# Editing a minibinder against a Myxococcota peptide chain release factor-like protein

Target sequence: MRPVPRIDYLLASDEALIAQSEVDRYRASGPGGQHRNKTESAVRLRHKASGTSAIGEDSRSQAENKLHAVRRLRAAIALGVREPVALDGWAPSPRLAVLVAGGTAPLGARTRLTGDYWAAIAELLDLLVAGELEIAATAQRLGITTGALSKLLLHDDQVARTVNDLRRARNLRPLR

Starting binder: HRRALKRFIRILRRFIRRLVRRILRSYERRIEREEREDDEYGEEDEEDGRGAIEAAIEIAGAFYTLRLKAKRALNQ

Here is the predicted structure of the unmutated complex.
């Protein structure tokens, strides 16, 4: 029996991810626990296969909150679900190659909403973990400079936080 | 022999960069269309656009890996 690869979740449509999830609708509380709008507009998704959860409660619109929840879920799966990497003869997937070759300058907010982006980030984090979080060695495997890799990892605050949490757990200094 | 390999690596870098710019711009255009009200009525191009994006990603990936192998050979 083979588990479903993480990339299949990351490249799934929004509708498919929602279908793979338990959906809860509820009434969001404002600061202090009061909320004058009584509509159940907040959305929580719990992705059954990965156990990952995400919430959209930023808007009065349930449709907007569902979109926010799905986008957050995709990111959370990429950041939280690790898969092993064999380092011998390693070569990047096409999506990781594109991310790395593009650098940070063209990474707009819309690019970071795509499944292709999160699939590349997830692979990058797996590679980093397989290499014991050593930035220079990982950069060499990717064919880029240490500085370029650090800049890429720090570009997205969620990615940077994830990397630094992993590094702290192994008593390594955080990337700055 | 090493000069030719270095030139090959530079040529691949330029080609890969061009493909990557196309891919990243395509992401921006697709999401921008999805945010417009017109997305509800005219999304038929998206499947063709997605297929083109996936092809470009595969091509960029293949050339990137080739360049990576060439760089590793240069360092031996």
């Amino acid at each position: 029996m083979r588990p479903v690869p993480r990339i299949d979740y990351l490249l799934a449509s929004d509708e498919a991810l929602i279908a793979q999830s338990e959906v809860d609708r509820y009434r969001a509380s404002g600061p202090g626990g009061q909320h004058r709008n009584k509509t159940e507009s907040a959305v929580r998704l719990r992705h059954k296969a990965s156990g990952t959860s995400a919430i959209g409660e930023d808007s009065r619109s349930q449709a907007e909150n569902k979109l926010h929840a799905v986008r957050r879920l995709r990111a959370a799966i990429a950041l939280g679900v690790r898969e092993p990497v064999a380092l011998d003869g390693w070569a990047p997937s096409p999506r990781l190659a594109v991310l790395v070759a593009g650098g940070t300058a063209p990474l707009g907010a819309r690019t970071r909403l795509t499944g292709d982006y999160w699939a590349a980030i997830a692979e990058l984090l797996d590679l980093l973990v397989a290499g014991e979080l050593e930035i220079a060695a990982t950069a060499q495997r990717l064919g880029i400079t240490t500085g370029a890799l650090s800049k890429l990892l720090l570009h997205d605050d969620q990615v940077a936080r994830t990397v630094n949490d992993l590094r702290r757990a192994r008593n390594l200094r955080p990337l700055r | 022999h090493r000069r030719a390999l270095k030139r090959f690596i530079r040529i691949l870098r330029r080609f890969i960069r061009r493909l990557v710019r196309r891919i990243l711009r395509s992401y921006e255009r697709r999401i921008e269309r999805e945010e417009r009200e017109d997305d509800e009525y005219g999304e038929e191009d998206e499947e063709d656009g997605r297929g083109a994006i996936e092809a470009a990603i595969e091509i960029a990936g293949a050339f990137y890996t080739l360049r990576l192998k060439a760089k590793r050979a240069l360092n031996q």

All structures and binding effects here are computed, not measured.

## Trial 1

Problem: Binder E58 rests on target P94, and binder A60 grazes target V98. How do E58->H and A60->E compare with the running best, initially the starting design?

Solution: The modelled interface deteriorates, so both edits are dropped. H58 keeps target P94, while E60 reaches target V98, G103 and T104, hydrogen-bonding to the last. The binder shifts and its V20, I23 and L24 lose nonpolar contacts, which probably outweighs the gain.

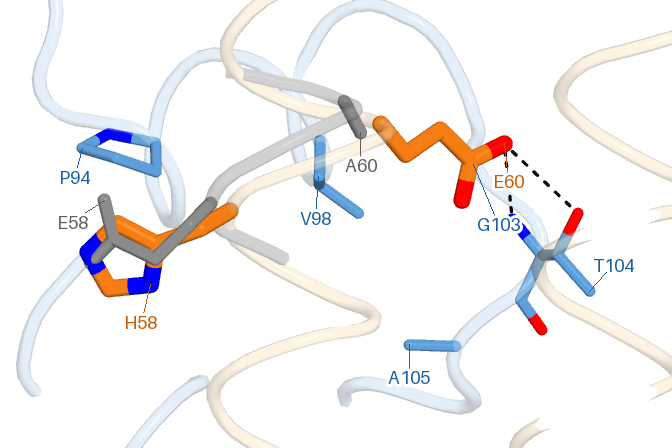
E58->H and A60->E near target P94, V98 and T104, with old side chains gray, new ones orange and target residues blue. Here and below, any dashes link polar atoms that lie close in one sampled model; the text counts only contacts that most of the models share.

## Trial 2

Problem: Binder E28 forms a salt bridge with target R110. Binder Y64 lies against target P92, A97 and A101 and hydrogen-bonds to the target's L142 backbone. What follows from E28->S and Y64->V?

Solution: This is a much poorer predicted binder, and it is discarded. The pose moves, S28 only brushes the target, and V64 retains just target A97. Losing both the charge pair and the ring's reach is a plausible cause.

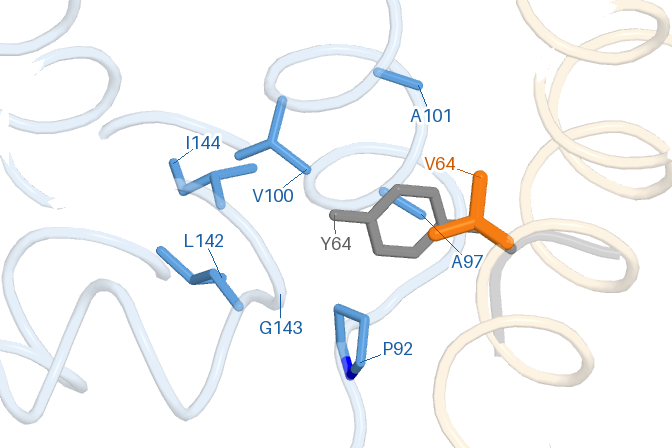
Y64->V beside target P92, A97, A101 and L142.

## Trial 3

Problem: Binder A60 and R67 lightly touch target V98 and G143, respectively. What do A60->G and R67->K do?

Solution: By the model, the variant is far less likely to bind, and the running best stands. No reliable pose emerges. Such faint contacts explain little, though glycine may loosen the binder's second helix.

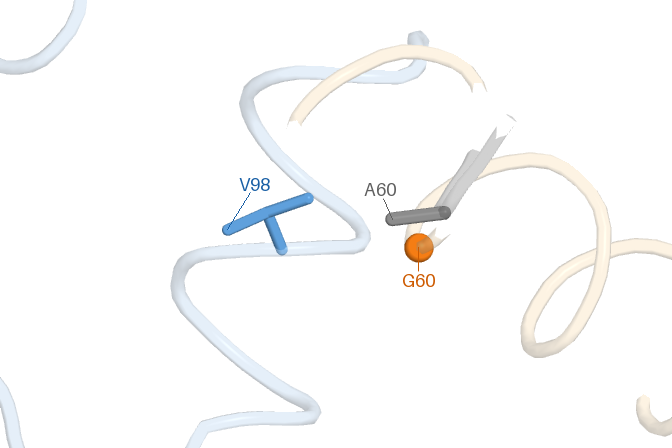
A60->G near target V98.

## Trial 4

Problem: Binder T65 skims target A91 and P92, and binder L68 sits against that proline. How do T65->A and L68->M fare?

Solution: The pair is predicted to be very harmful and is rejected. The binder cannot be placed with confidence. Flexible methionine may fit the proline less well than leucine, but neither edit is tested alone.

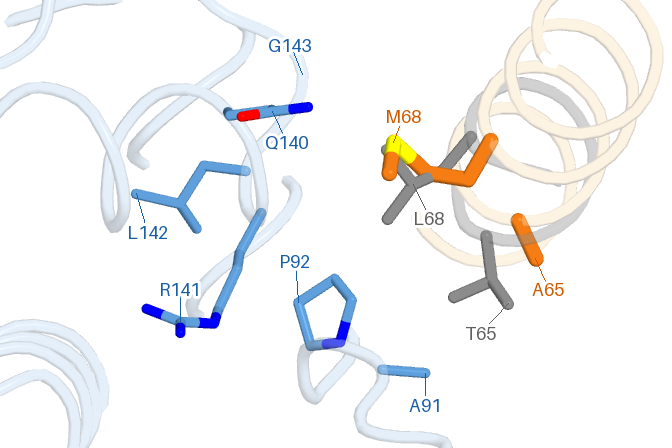
T65->A and L68->M near target A91 and P92.

## Trial 5

Problem: Binder H1 has no lasting target contact, while binder E28 pairs with target R110. What happens with H1->S and E28->F?

Solution: The edits are predicted to destabilize the complex and are not kept. Neither new residue holds a contact. The binder shifts, and its E35 also loses target R110, suggesting that acidic partners for this arginine help set the pose.

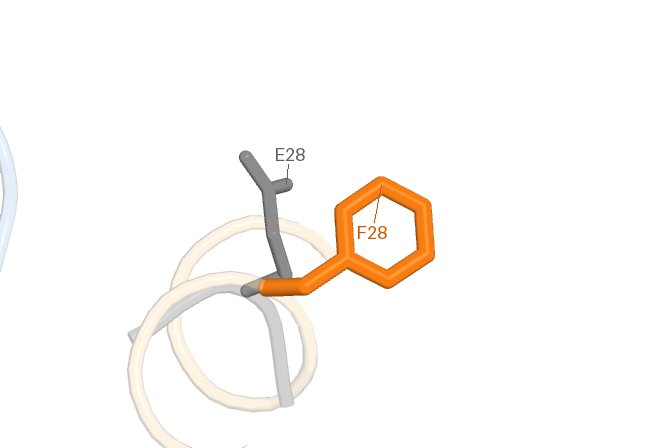
E28->F, with the old binder laid onto the new pose and no target residue close enough to draw.

## Trial 6

Problem: Binder E28 bridges to target R110, and binder R67 grazes target G143. What if E28->F comes with R67->D?

Solution: The modelled interface deteriorates sharply, leaving the running best unchanged. F28 lies against target P106 and R110 but offers no charge, and D67 has no stable contact. Binder V20 and I23 lose target V98. The steeper decline than in trial 5 may implicate R67->D, although position 1 also differs.

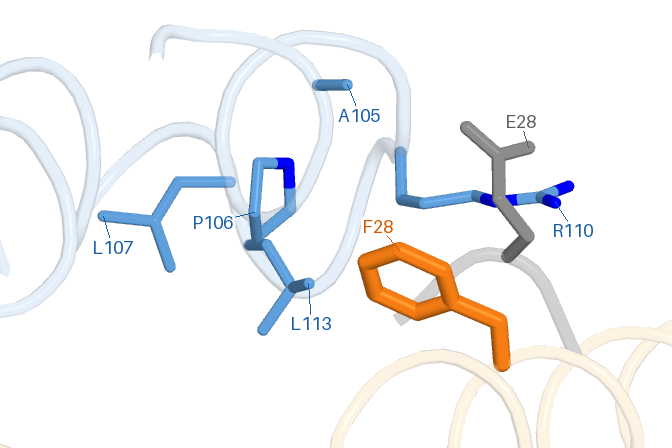
E28->F near target P106 and R110, with the old binder laid onto the new pose.

## Trial 7

Problem: Binder E28 engages target R110, and binder Y64 spans target P92, A97, A101 and L142. What is the effect of E28->N with Y64->V?

Solution: A far poorer predicted binder results and is set aside. N28 scarcely reaches target R110 and T111, and V64 meets only target A97. As in trial 2, a neutral polar residue and a short branch seem unable to replace an acid and a ring.

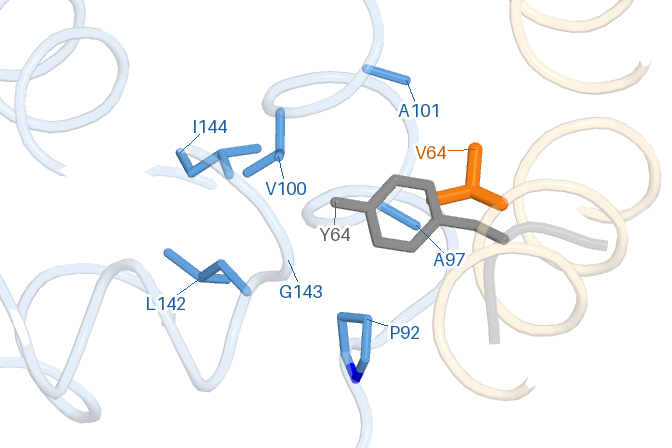
Y64->V among target P92, A97, A101 and L142.

## Trial 8

Problem: Binder V20 contacts target V98 and A101, and binder E35 forms a salt bridge with target R110. What comes of V20->W and E35->D?

Solution: The pair is predicted to destabilize the complex greatly, so it is dropped. W20 touches target V98, L107 and L113, while D35 pairs with target R112 instead. Binder L24 loses target P106, and binder E28 its salt bridge. The bulky ring or the shorter acid may disturb the first helix's fit.

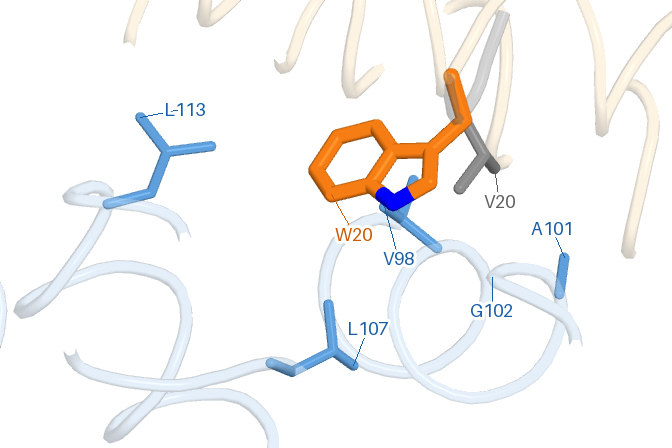
V20->W near target V98, A101, L107 and L113.

## Trial 9

Problem: Binder R50 pairs with target D116 but lies near the like-charged target R95. Binder Y64 covers target P92, A97 and A101. How do R50->H and Y64->L perform?

Solution: Binding becomes much less likely, by the model, and the running best stays. No pose is trustworthy. Histidine is mostly uncharged and leucine cannot hydrogen-bond through its side chain, so two polar links may be lost.

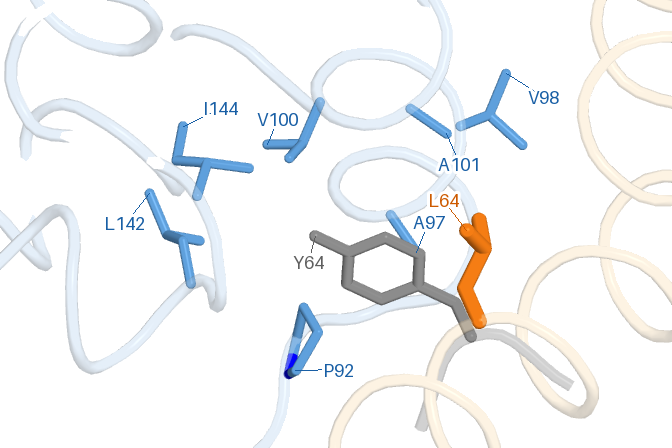
Y64->L near target P92, A97, A101 and L142.

## Trial 10

Problem: Binder R67 brushes target G143, and binder K71 hydrogen-bonds to that glycine's backbone. What do R67->A and K71->L bring?

Solution: They are predicted to be strongly harmful and are discarded. Neither new residue keeps a contact, and the binder shifts, losing its I23 and L24 packing. The long basic side chains probably help tether the second helix to this target loop.

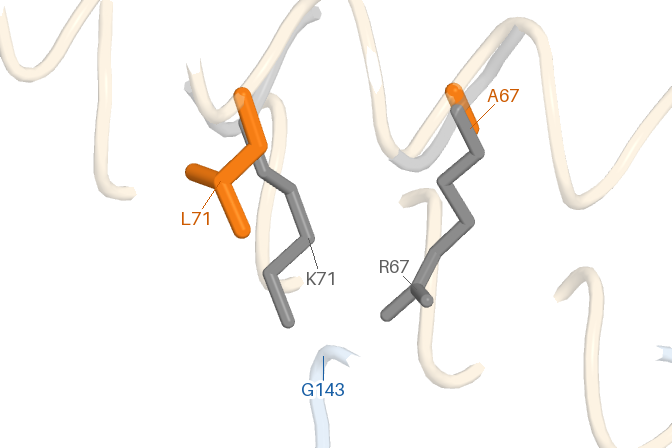
R67->A and K71->L near target G143.

## Trial 11

Problem: Binder Y27 contacts target T111, T114 and D116, hydrogen-bonding to the aspartate. Binder Y64 bonds to the target's L142 backbone. What results from Y27->N and Y64->T?

Solution: The modelled interface deteriorates severely, and neither edit is kept. The binder finds no dependable placement. Both replacements are polar but short, and likely miss the packing and reach of tyrosine.

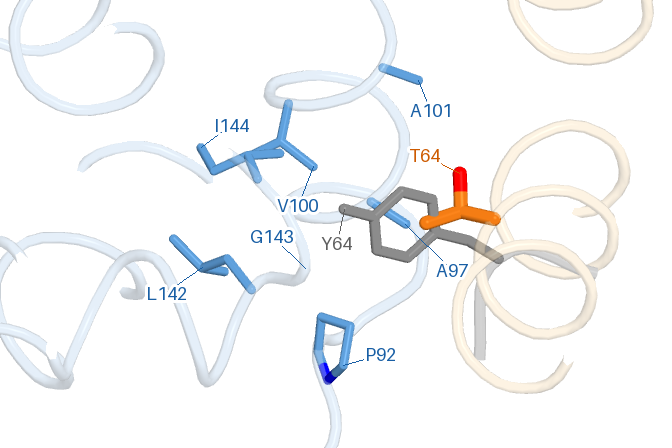
Y64->T beside target P92, A97, A101 and L142.

## Trial 12

Problem: Binder E28 faces target R110, while binder Y64 rests on target P92, A97 and A101. Where do E28->K and Y64->R lead?

Solution: They give a much poorer predicted binder with no credible pose, so the running best remains. Lysine could repel target R110, while arginine would bring charge to a largely nonpolar patch.

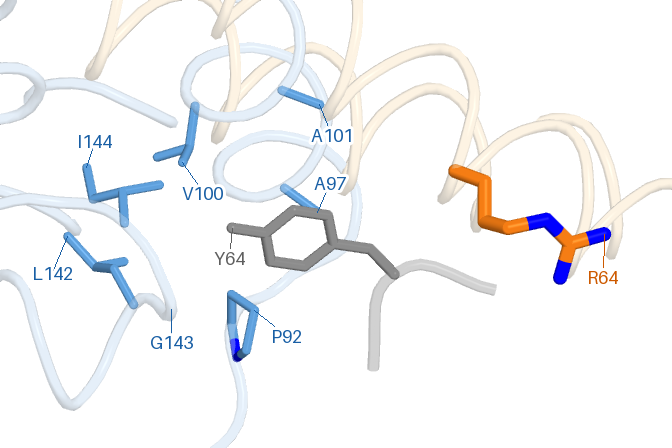
Y64->R near target P92, A97, A101 and L142, with the variant laid onto the earlier design's pose.

## Trial 13

Problem: Binder I57 lies against target P94, R95 and V98, and binder N75 has no persistent contact. How do I57->V and N75->R fare?

Solution: The modelled interface improves, and both edits enter the running best. V57 keeps target P94, and R75 reaches target Q140. Binder L24 gains target V98, and binder R30 pairs with target D116, although binder Y27 loses its hydrogen bond and binder E28 its salt bridge. The smaller valine may let the helices settle differently, but the credit cannot be divided.

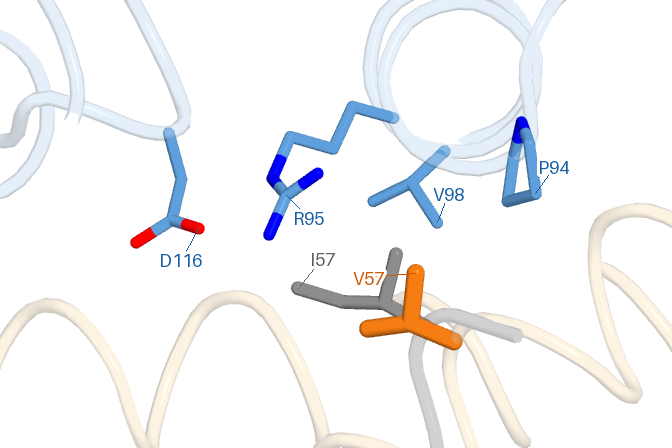
I57->V near target P94, R95 and V98.

## Trial 14

Problem: In the running best, binder R17 grazes target A101, and binder L24 touches target V98, P106 and L107. What do R17->A and L24->W change?

Solution: The variant is more likely to bind, by the model, and becomes the running best. A17 makes no steady contact. W24 keeps leucine's partners and adds target L99, T111 and Y117, while binder E54 gains a salt bridge with target R95. The broad ring probably fills this mostly nonpolar site better, though it is not tested alone.

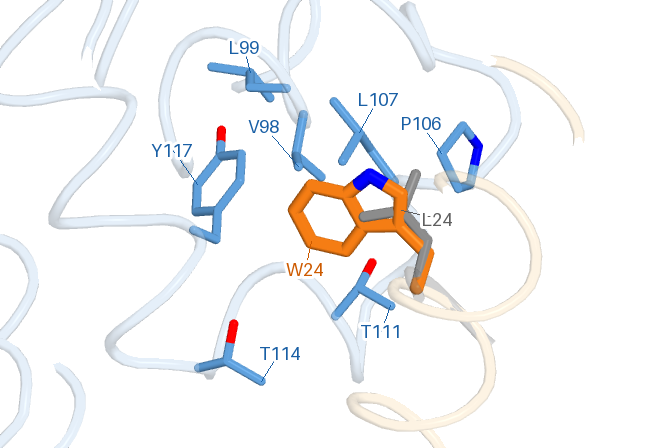
L24->W among target V98, L99, P106, L107, T111 and Y117.

## Trial 15

Problem: Binder E28 now simply packs against target R110, and binder Y64 still contacts target P92, A97, A101 and L142. What follows from E28->F and Y64->W?

Solution: The edits are predicted to destabilize the complex markedly and are left out. F28 meets target T111. W64 preserves the backbone hydrogen bond but trades target P92 for V100, and binder W24 loses target T111 and Y117. The larger rings may pull the binder out of its close fit.

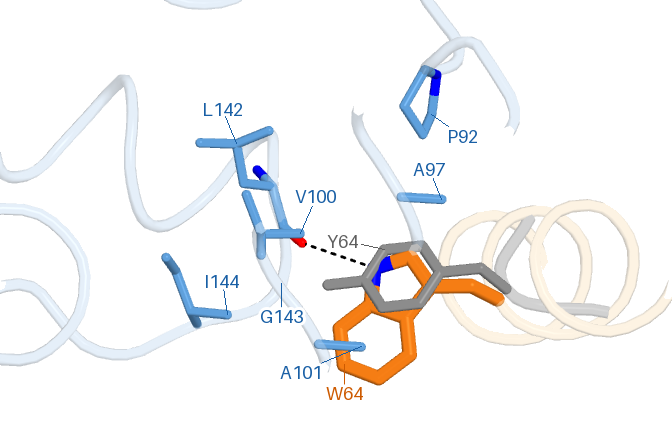
Y64->W near target P92, A97, V100, A101 and L142.

## Trial 16

Problem: Binder E32 packs against target R110 and forms a salt bridge with it. Binder G61 skims target P94 and A97. What is the effect of E32->D and G61->A?

Solution: The pair is predicted to be very harmful, and the running best holds. D32 keeps the bridge without the packing, A61 presses on target P94, and binder E54 loses target R95. A shorter acid or an added methyl may upset the spacing, though these modest changes hardly explain so large a decline.

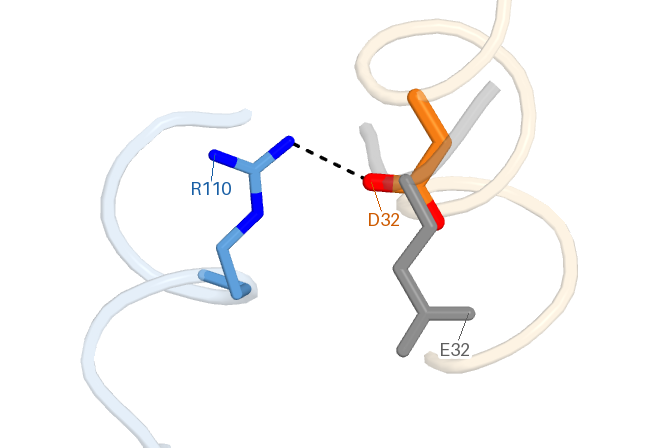
E32->D beside target R110.

## What this target wants

The overall best design comes from trial 14 and carries R17->A, L24->W, I57->V and N75->R.

Final binder: HRRALKRFIRILRRFIARLVRRIWRSYERRIEREEREDDEYGEEDEEDGRGAIEAAVEIAGAFYTLRLKAKRALRQ

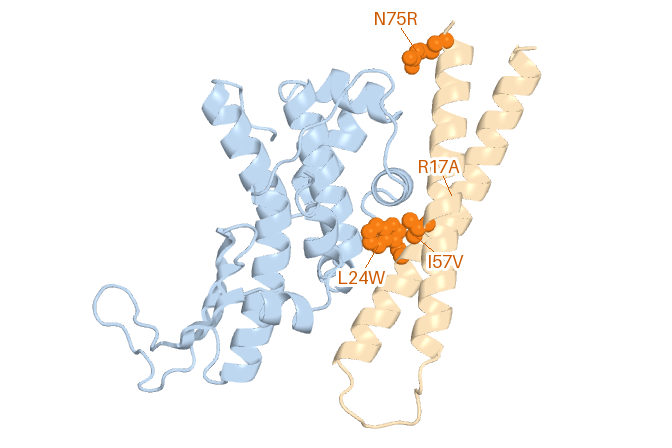
The final complex, with the target pale blue, the binder pale orange and side chains that differ from the start as orange spheres.

Since every edit comes in a pair, preferences at single positions are inferences. On the binder's first helix, the predictions favor a large aromatic at 24, reaching between target V98, P106 and Y117, with smaller nonpolar V20 and I23 beside it. They favor binder glutamates at 28, 32 and 35 around target R110, with binder Y27 and R30 offering a hydrogen bond and a positive charge to target D116.

On the second helix, they favor compact binder V57 against target P94, and binder L68 against target P92. Tyrosine at binder position 64 combines packing with a backbone hydrogen bond, and every variant replacing it is a far poorer predicted binder. Long basic binder residues K71 and R72 suit the target's backbone at G143 and R141.

The predictions argue against extra bulk at binder position 20, removing or shortening the acids facing target R110, and trading away nonpolar packing around target V98 for new contacts elsewhere.